# A nanobody against an Asp23/Gls24 family protein

The nanobody covers a largely hydrophobic surface of its target, an Asp23/Gls24 family envelope stress response protein from Mahella. The site spans several strands, nearby loops and the start of a helix.

Target sequence, possibly one domain of the protein: MDIVNELGKIRIADEVIARIAGISASQCNGIVGMASKRATDGIVELLGMENVTKGIRVNNKEDQLTIDLYVVIKFGMSIEQTAQAVMDKVRHDMKELTGLEPTTVNVIVEGIEF

Starting binder: QVQLQESGGGLVQAGGSLRLSCAASGHTSSIKLTGWFRQAPGKEREFVGAIIWSEDDASYADSVKDRFTISRDNAKNTVYLEMNNLKPEDTAVYYCAANRRRGPVSIFGGGYDYWGQGTQVTVSS

Predicted starting complex, target first:
């Protein structure tokens, strides 16, 4: 994703976008962590912060920036309210840190931590 | 081994109530967590709620929050799902599942150790 200004061009790698999104989501109340989906056995794997980007999918095509976040939510929390807070936090931090405004932010709840 | 049996399903008018039971037998001291799931025809199985046996704490899917209550009777090794203000959208086969471990589990039910056979709940408009 490129940002052009009067001085030149800033290129932001998808990995940086994914890391910002993952860190932002992890700071939200009710998020246990990012998930590594294992569809065949249904076991949800929590990712450490060094691997947070494995729970993030960034799609950057035709000036459309889509961010998919795969998360595990804490027991007892509202799924909808927690997901909305993640969307808001990710959009806010992305704009603050990079100036980019994601077109779409999706939160995919993979599981609940008990 | 643990065996689970749901009961209490049936036909009810919208706005009505039902209480489902999930009776556990066998090595029930190993159970840490019981979850309720439901599956409507042609749809994927969805999480309804779950209860932690040691603490009697429950968590619910947003679609049933404030209408459904999960409780447990330790003496009978039975978990209940009390369903109030039922809607036609609640029509499904309801399953209970039990797990010997706490930890992250899929909201689709993958990874649970034991499953019941299911009980039909039908909510008429």
């Amino acid at each position: 994703m490129d940002i052009v200004n009067e001085l030149g061009k800033i290129r932001i790698a998808d990995e940086v976008i994914a890391r910002i999104a993952g860190i932002s989501a992890s700071q939200c109340n009710g998020i246990v962590g990012m998930a590594s989906k294992r569809a065949t056995d249904g076991i949800v794997e929590l990712l450490g912060m060094e691997n947070v980007t494995k729970g993030i999918r960034v799609n950057n095509k035709e000036d459309q920036l889509t961010i998919d976040l795969y998360v595990v939510i804490k027991f007892g929390m509202s799924i909808e309210q927690t997901a909305q807070a993640v969307m808001d936090k990710v959009r806010h931090d992305m704009k603050e840190l990079t100036g980019l405004e994601p077109t779409t932010v999706n939160v995919i709840v993979e599981g609940i931590e008990f | 081994q643990v065996q689970l049996q749901e009961s209490g399903g049936g036909l009810v008018q919208a706005g009505g109530s039902l209480r489902l039971s999930c009776a556990a037998s066998g090595h029930t001291s190993s159970i840490k967590l019981t979850g309720w799931f439901r599956q409507a025809p042609g749809k994927e199985r969805e999480f309804v709620g779950a209860i932690i046996w040691s603490e009697d704490d429950a968590s619910y899917a947003d679609s049933v929050k404030d209408r459904f209550t999960i409780s447990r009777d330790n003496a009978k090794n039975t978990v209940y799902l009390e369903m109030n203000n039922l809607k036609p959208e609640d029509t499904a086969v309801y399953y209970c599942a039990a797990n010997r471990r706490r930890g992250p589990v899929s909201i689709f039910g993958g990874g649970y150790d034991y499953w019941g056979q299911g009980t039909q709940v039908t909510v008429s408009s």

Nothing here is measured: structures are modelled, and each mutation's effect is inferred from how the model rates the interface. Numbering runs sequentially along each chain, with no antibody scheme. Each round mutates the template, the best design so far, and is compared with it.

## CDR3 and the flanking contacts

Q: Binder P104, in CDR3, rests against target V44, L46, V72 and E113. What does P to I at position 104 do?

A: Predicted binding is improved, and this becomes the template. I104 meets the same residues, so the gain probably comes from a better fit to this mostly nonpolar patch, or a backbone better suited to a strand.

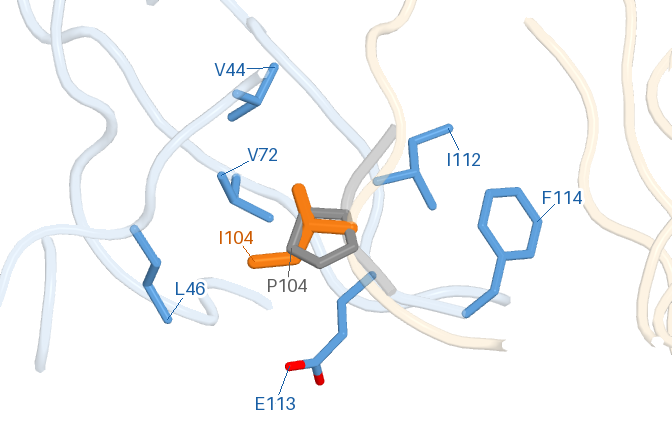
P to I at position 104 beside target V44, L46, V72 and E113, with the old side chain gray, the new one orange and the target blue. In every panel, a dashed line is a polar contact in that particular model; the text counts only contacts that most of the models share.

Q: In CDR3, I107 touches target V109 and E110 and forms a backbone hydrogen bond with E110, while F108 has no steady contact. What follows from I to L at position 107 with F to Q at position 108?

A: The pair is expected to help and is kept. L107 retains the bond and lies against target V109, G111 and I112, Q108 grazes target K37, and binder D62 gains a hydrogen bond to target S78. Either leucine's shape or the loss of an idle aromatic ring could be responsible.

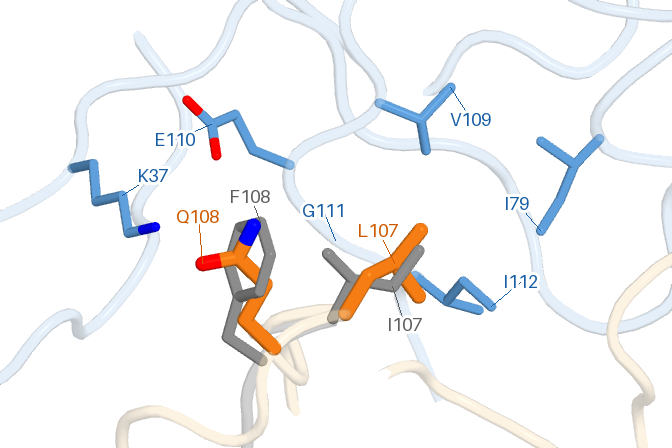
I to L at position 107 and F to Q at position 108, with target K37, V109, E110 and I112.

Q: Binder D57, in CDR2, leans on target F75. How does D to N at position 57 fare?

A: Predicted binding is essentially unchanged, so the template stands. N57 makes the same contact, suggesting that charge matters little here.

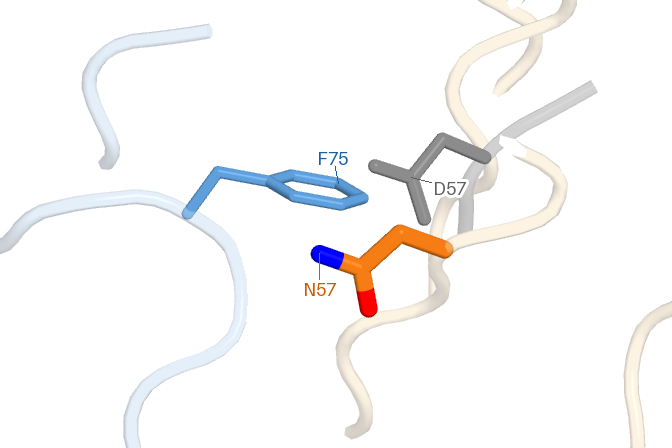
D to N at position 57, next to target F75.

Q: Binder I104 covers target V44, L46, V72 and E113. What about I to P at position 104?

A: The model finds this less likely to bind, and isoleucine stays. Proline loses contact with V44, which supports the idea that isoleucine fills the patch better.

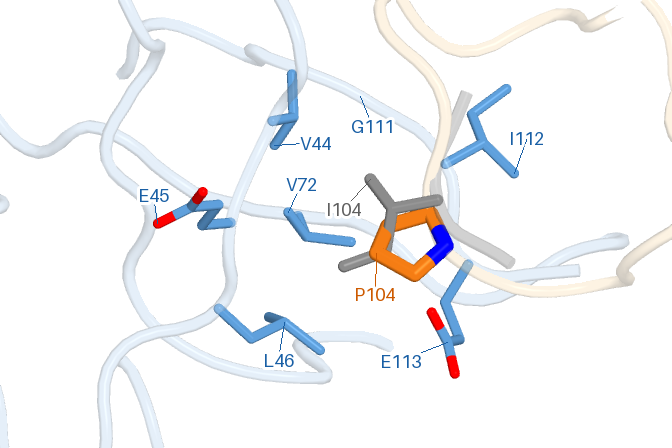
I to P at position 104, with target V44, L46, V72 and E113.

Q: The binder's G111, in CDR3, brushes target D41 and I43. What is the effect of G to L at position 111?

A: Predicted binding is sharply reduced, and the mutation is dropped. The model cannot place the binder reliably. There may be no room for leucine, or the loop may need glycine's flexibility.

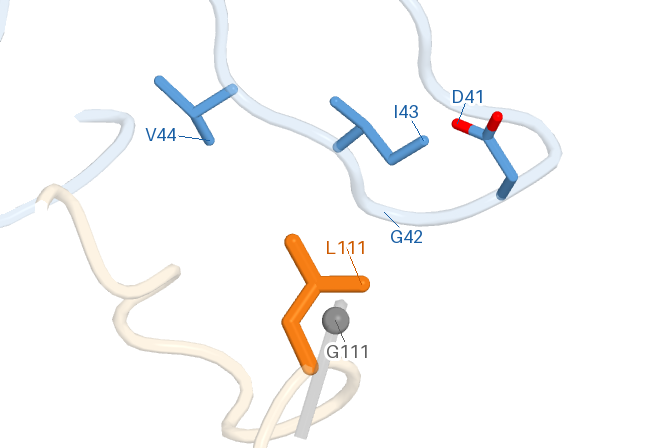
G to L at binder position 111, near target D41 and I43.

Q: Binder I104 still sits on target V44, L46, V72 and E113. What happens with I to Y at position 104?

A: Tyrosine is expected to hurt badly and is not kept. No dependable binding pose emerges. Its large ring and polar tip probably fit poorly where a compact aliphatic group sat.

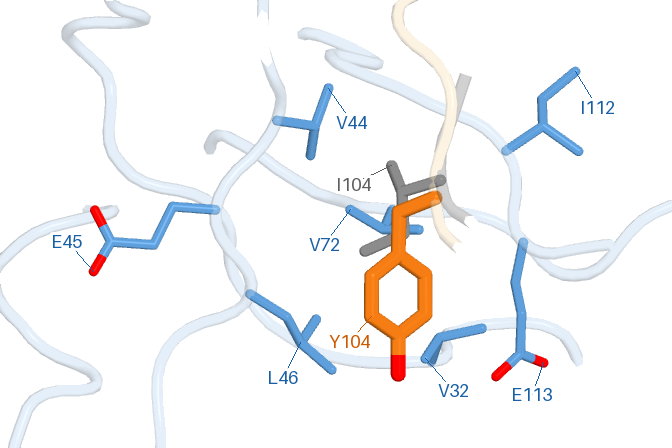
I to Y at position 104, among target V44, L46, V72 and E113.

## CDR2 and its neighbouring loops

Q: Binder T34 in CDR1 and D56 in CDR2 have no steady target contact, and A58 in CDR2 skims target F75. What comes of T to I at position 34, D to G at position 56 and A to T at position 58?

A: By the model, this design is more likely to bind, and it becomes the template. I34 and G56 make no steady contact either, while T58 lightly touches target F75 and G76. Binder L33 and A50 now reach F75, and I104 reaches target G111. Meanwhile A50 leaves target F114, D57 leaves F75, and D62 loses its bond to the backbone of target I79. The loops may have settled differently, but no single mutation can be credited.

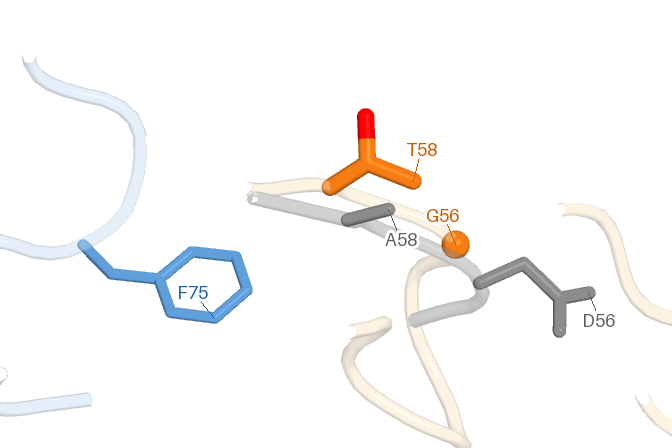
A to T at position 58 and D to G at position 56, with target F75.

Q: Binder I51 in CDR2 grazes target F75. In CDR3, V105 pairs its backbone with target I112, and G111 brushes target I43. What about I to Q at position 51, V to R at position 105 and G to Y at position 111?

A: Predicted binding falls steeply, and the template is retained. The binder's placement becomes uncertain. Bulk at position 111 is a suspect, given round 5, but the other mutations may contribute.

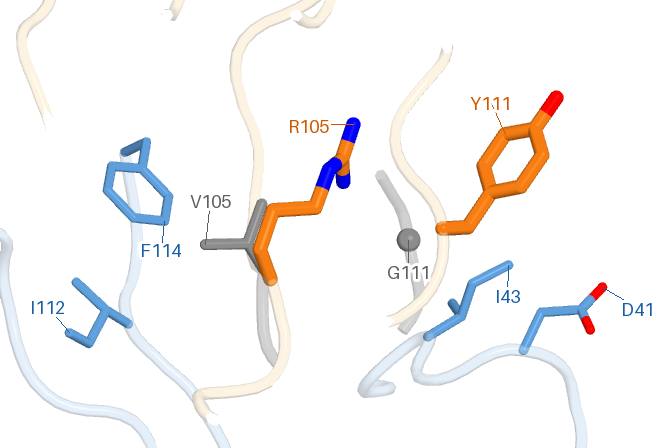
V to R at position 105 and G to Y at position 111, with target D41, I43, I112 and F114.

Q: Binder L33, in CDR1, contacts target F75 and F114. G103, in CDR3, bonds through its backbone to F114, and L107 does so to target E110 while touching V109, E110 and I112. How do L to F at position 33, G to S at position 103 and L to N at position 107 fare?

A: Together they are expected to hurt greatly, and none is kept. The model settles on no trustworthy pose. Asparagine may suit the nonpolar surroundings of position 107 poorly, though this round cannot separate the causes.

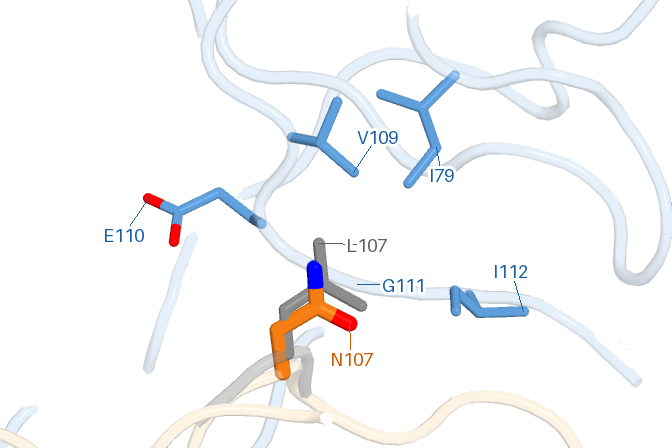
L to N at position 107, facing target V109, E110 and I112.

Q: Binder I51 only just reaches target F75. What does I to L at position 51 do?

A: The design is about equally likely to bind, by the model, and I51 stays. Leucine touches F75 just as faintly, as might be expected of a conservative swap at a marginal contact.

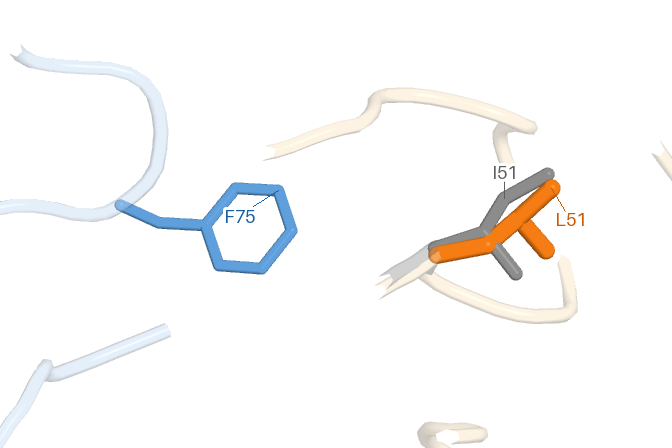
I to L at position 51, near target F75.

Q: Binder I52, in CDR2, lies against target F75 and F114. L107 sits along target V109, E110 and I112, and binder G111 skims target I43. What follows from I to V at position 52, L to R at position 107 and G to A at position 111?

A: Predicted binding is greatly reduced, so all are discarded. No pose is well supported. Shortening a contact with the aromatic rings, putting charge on a nonpolar patch and replacing the glycine are each plausible causes.

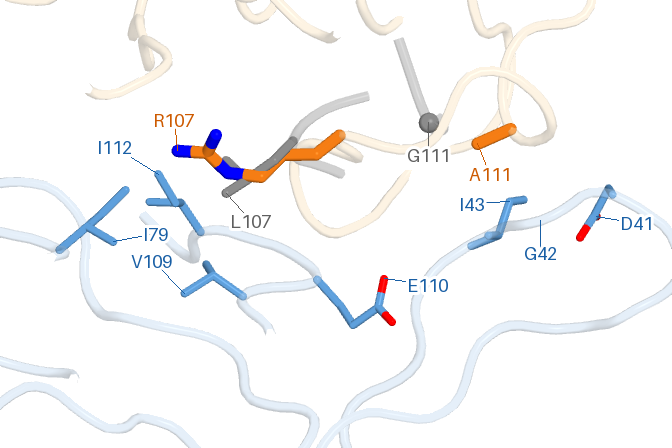
L to R at position 107 and G to A at position 111, with target I43, V109, E110 and I112.

Q: Binder S54, in CDR2, makes no lasting target contact. What about S to N at position 54?

A: It is expected to make little difference, and the template remains. N54 also stays clear of the target, which probably explains the indifference.

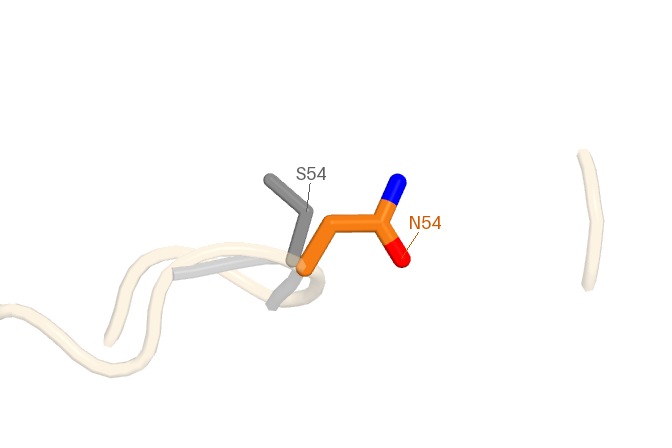
S to N at position 54, with no target residue close enough to draw.

## Around the target's C-terminal end

Q: Binder G103 forms a backbone hydrogen bond with target F114. What is the effect of G to N at position 103?

A: Predicted binding improves, and N103 joins the template. The bond persists. Binder R102 now rests on target I43, though near the like-charged R38, and I104 loses contact with target G111. Asparagine tolerates backbone shapes otherwise typical of glycine, so it may steady the loop without distorting it.

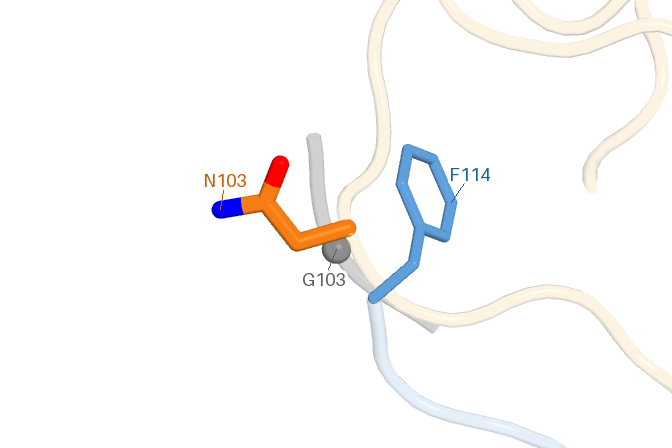
G to N at position 103, beside target F114.

Q: Binder N103 holds that same bond to target F114. What happens with N to L at position 103?

A: The model rates this far less likely to bind, and asparagine stays. The complex has no reliable arrangement. Leucine may resist a turn that both glycine and asparagine can adopt.

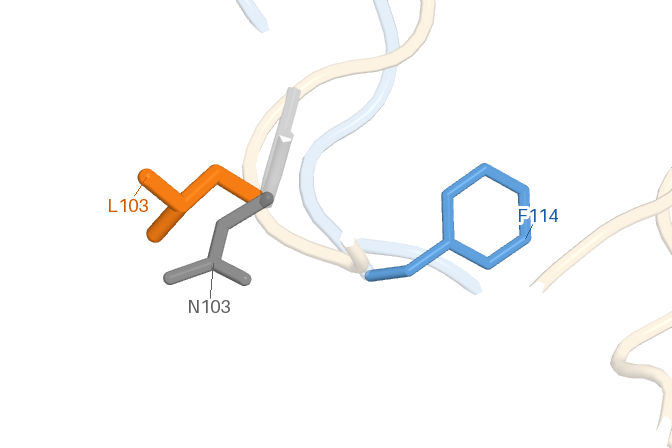
N to L at position 103, beside target F114.

Q: Binder V105 pairs its backbone with target I112. How does V to S at position 105 fare?

A: Serine is expected to hurt severely and is rejected. The hydrogen bond survives, so the contacts do not explain the drop. Valine's branched, nonpolar side chain may help hold this stretch in a strand shape.

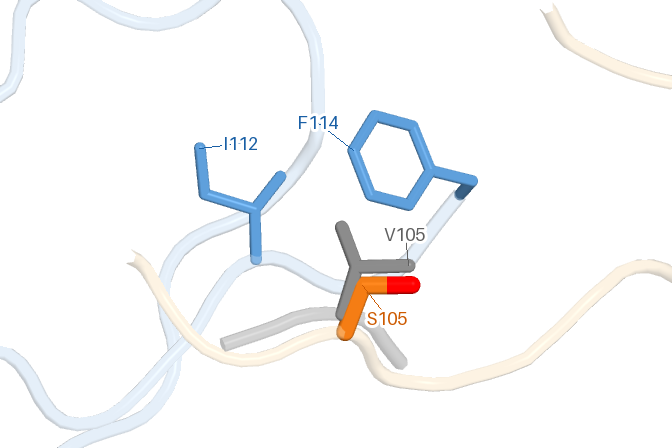
V to S at position 105, with target I112 and F114.

Q: Binder K32, in CDR1, lies against target F114, and R102, in CDR3, touches target I43 near R38. What comes of K to S at position 32 with R to Y at position 102?

A: Predicted binding drops heavily, and neither is carried forward. The model cannot dock the variant with confidence. Any relief from charge repulsion is apparently outweighed, perhaps because one or both long side chains provided useful packing.

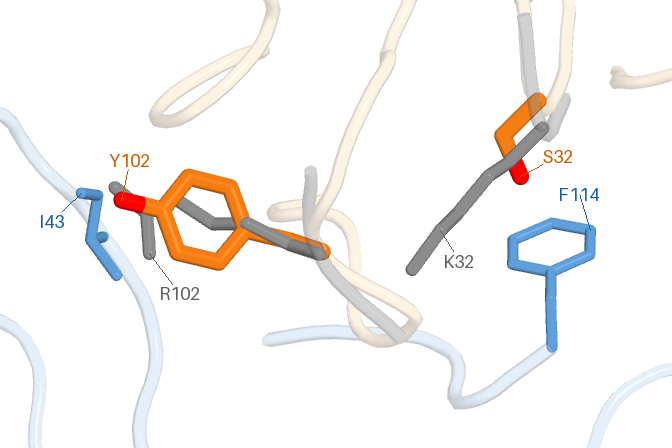
R to Y at position 102 and K to S at position 32, with target I43 and F114.

Q: Binder L33 touches target F75 and F114, and I104 covers target V44, L46, V72 and E113. L107 meets target I79, V109 and I112 and bonds to the E110 backbone. What about L to D at position 33, I to Q at position 104 and L to I at position 107?

A: This variant is much less likely to bind, by the model, and is set aside. Its pose is unresolved. Polar groups at the hydrophobic positions 33 and 104 are likelier culprits than I107, which earlier designs accommodated.

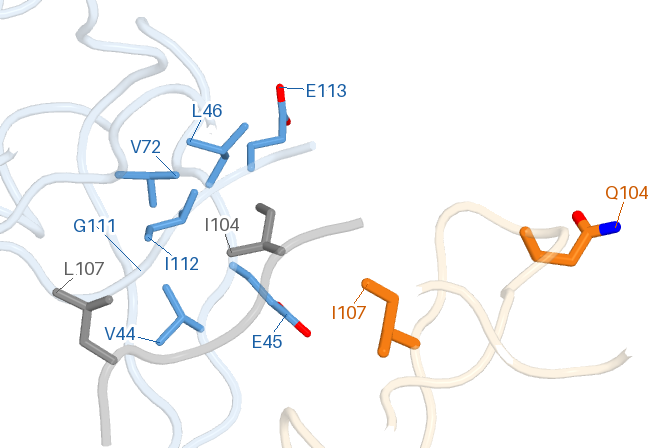
I to Q at position 104 and L to I at position 107, overlaid on the template's pose with target V44, L46, V72 and I112.

Q: Binder L33 contacts both target F75 and F114. What does L to F at position 33 do alone?

A: Predicted binding is strongly reduced, and leucine stays. F33 still touches F114, but both it and binder A50 lose F75. The larger ring probably disrupts this cluster, which could also help account for round 9.

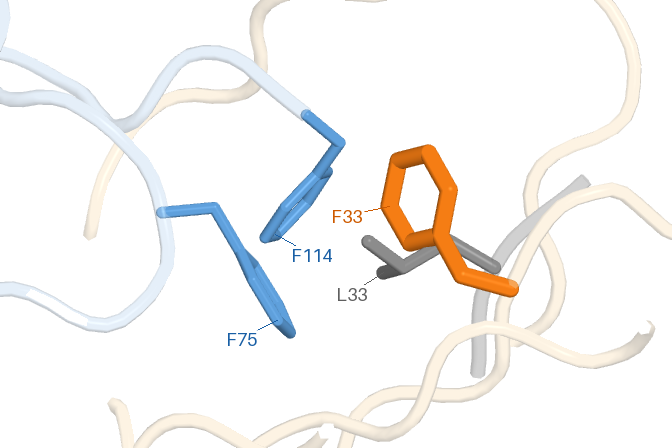
L to F at position 33, with target F75 and F114.

## The interface as a whole

The best design comes from round 13 and carries I34, G56, T58, N103, I104, L107 and Q108. Its predicted binding is far better than the starting binder's, and its interface is modelled with confidence.

Final binder: QVQLQESGGGLVQAGGSLRLSCAASGHTSSIKLIGWFRQAPGKEREFVGAIIWSEGDTSYADSVKDRFTISRDNAKNTVYLEMNNLKPEDTAVYYCAANRRRNIVSLQGGGYDYWGQGTQVTVSS

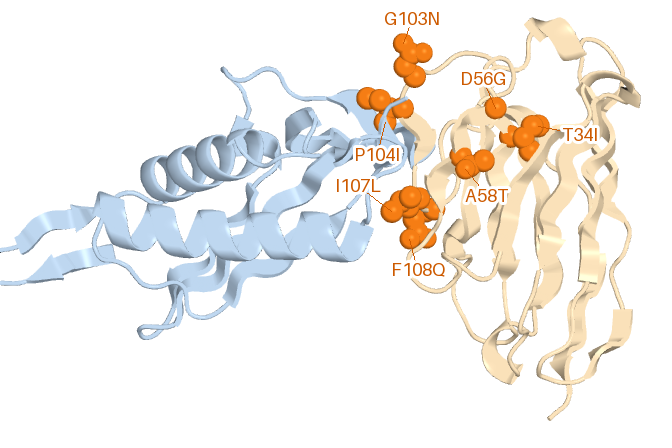
The final complex, with the target pale blue, the binder pale orange and side chains that differ from the start as orange spheres.

The predictions favor a CDR3 that runs along the target's last strand, with binder positions 103, 105 and 107 making backbone hydrogen bonds to target F114, I112 and E110. They favor asparagine at 103, valine at 105 and isoleucine at 104, over target V44, L46 and V72. Leucine at 107 suits target I79, V109 and I112, although its benefit is never isolated.

Target F75 and F114 call for modest nonpolar side chains, supplied by binder L33, A50 and I52. Binder F47 against target I112, S59 bonding to target G76, and D62 bonding to target S78, I79 and E80 extend the interface but are untested. Binder positions 51, 54 and 57 accept conservative swaps with no predicted gain.

The model disfavors phenylalanine at binder position 33, leucine at 103, proline or tyrosine at 104, and serine at 105. It also argues for keeping the binder's G111 and, less certainly, for keeping K32 and R102 and avoiding polar or charged side chains at 33, 104 and 107.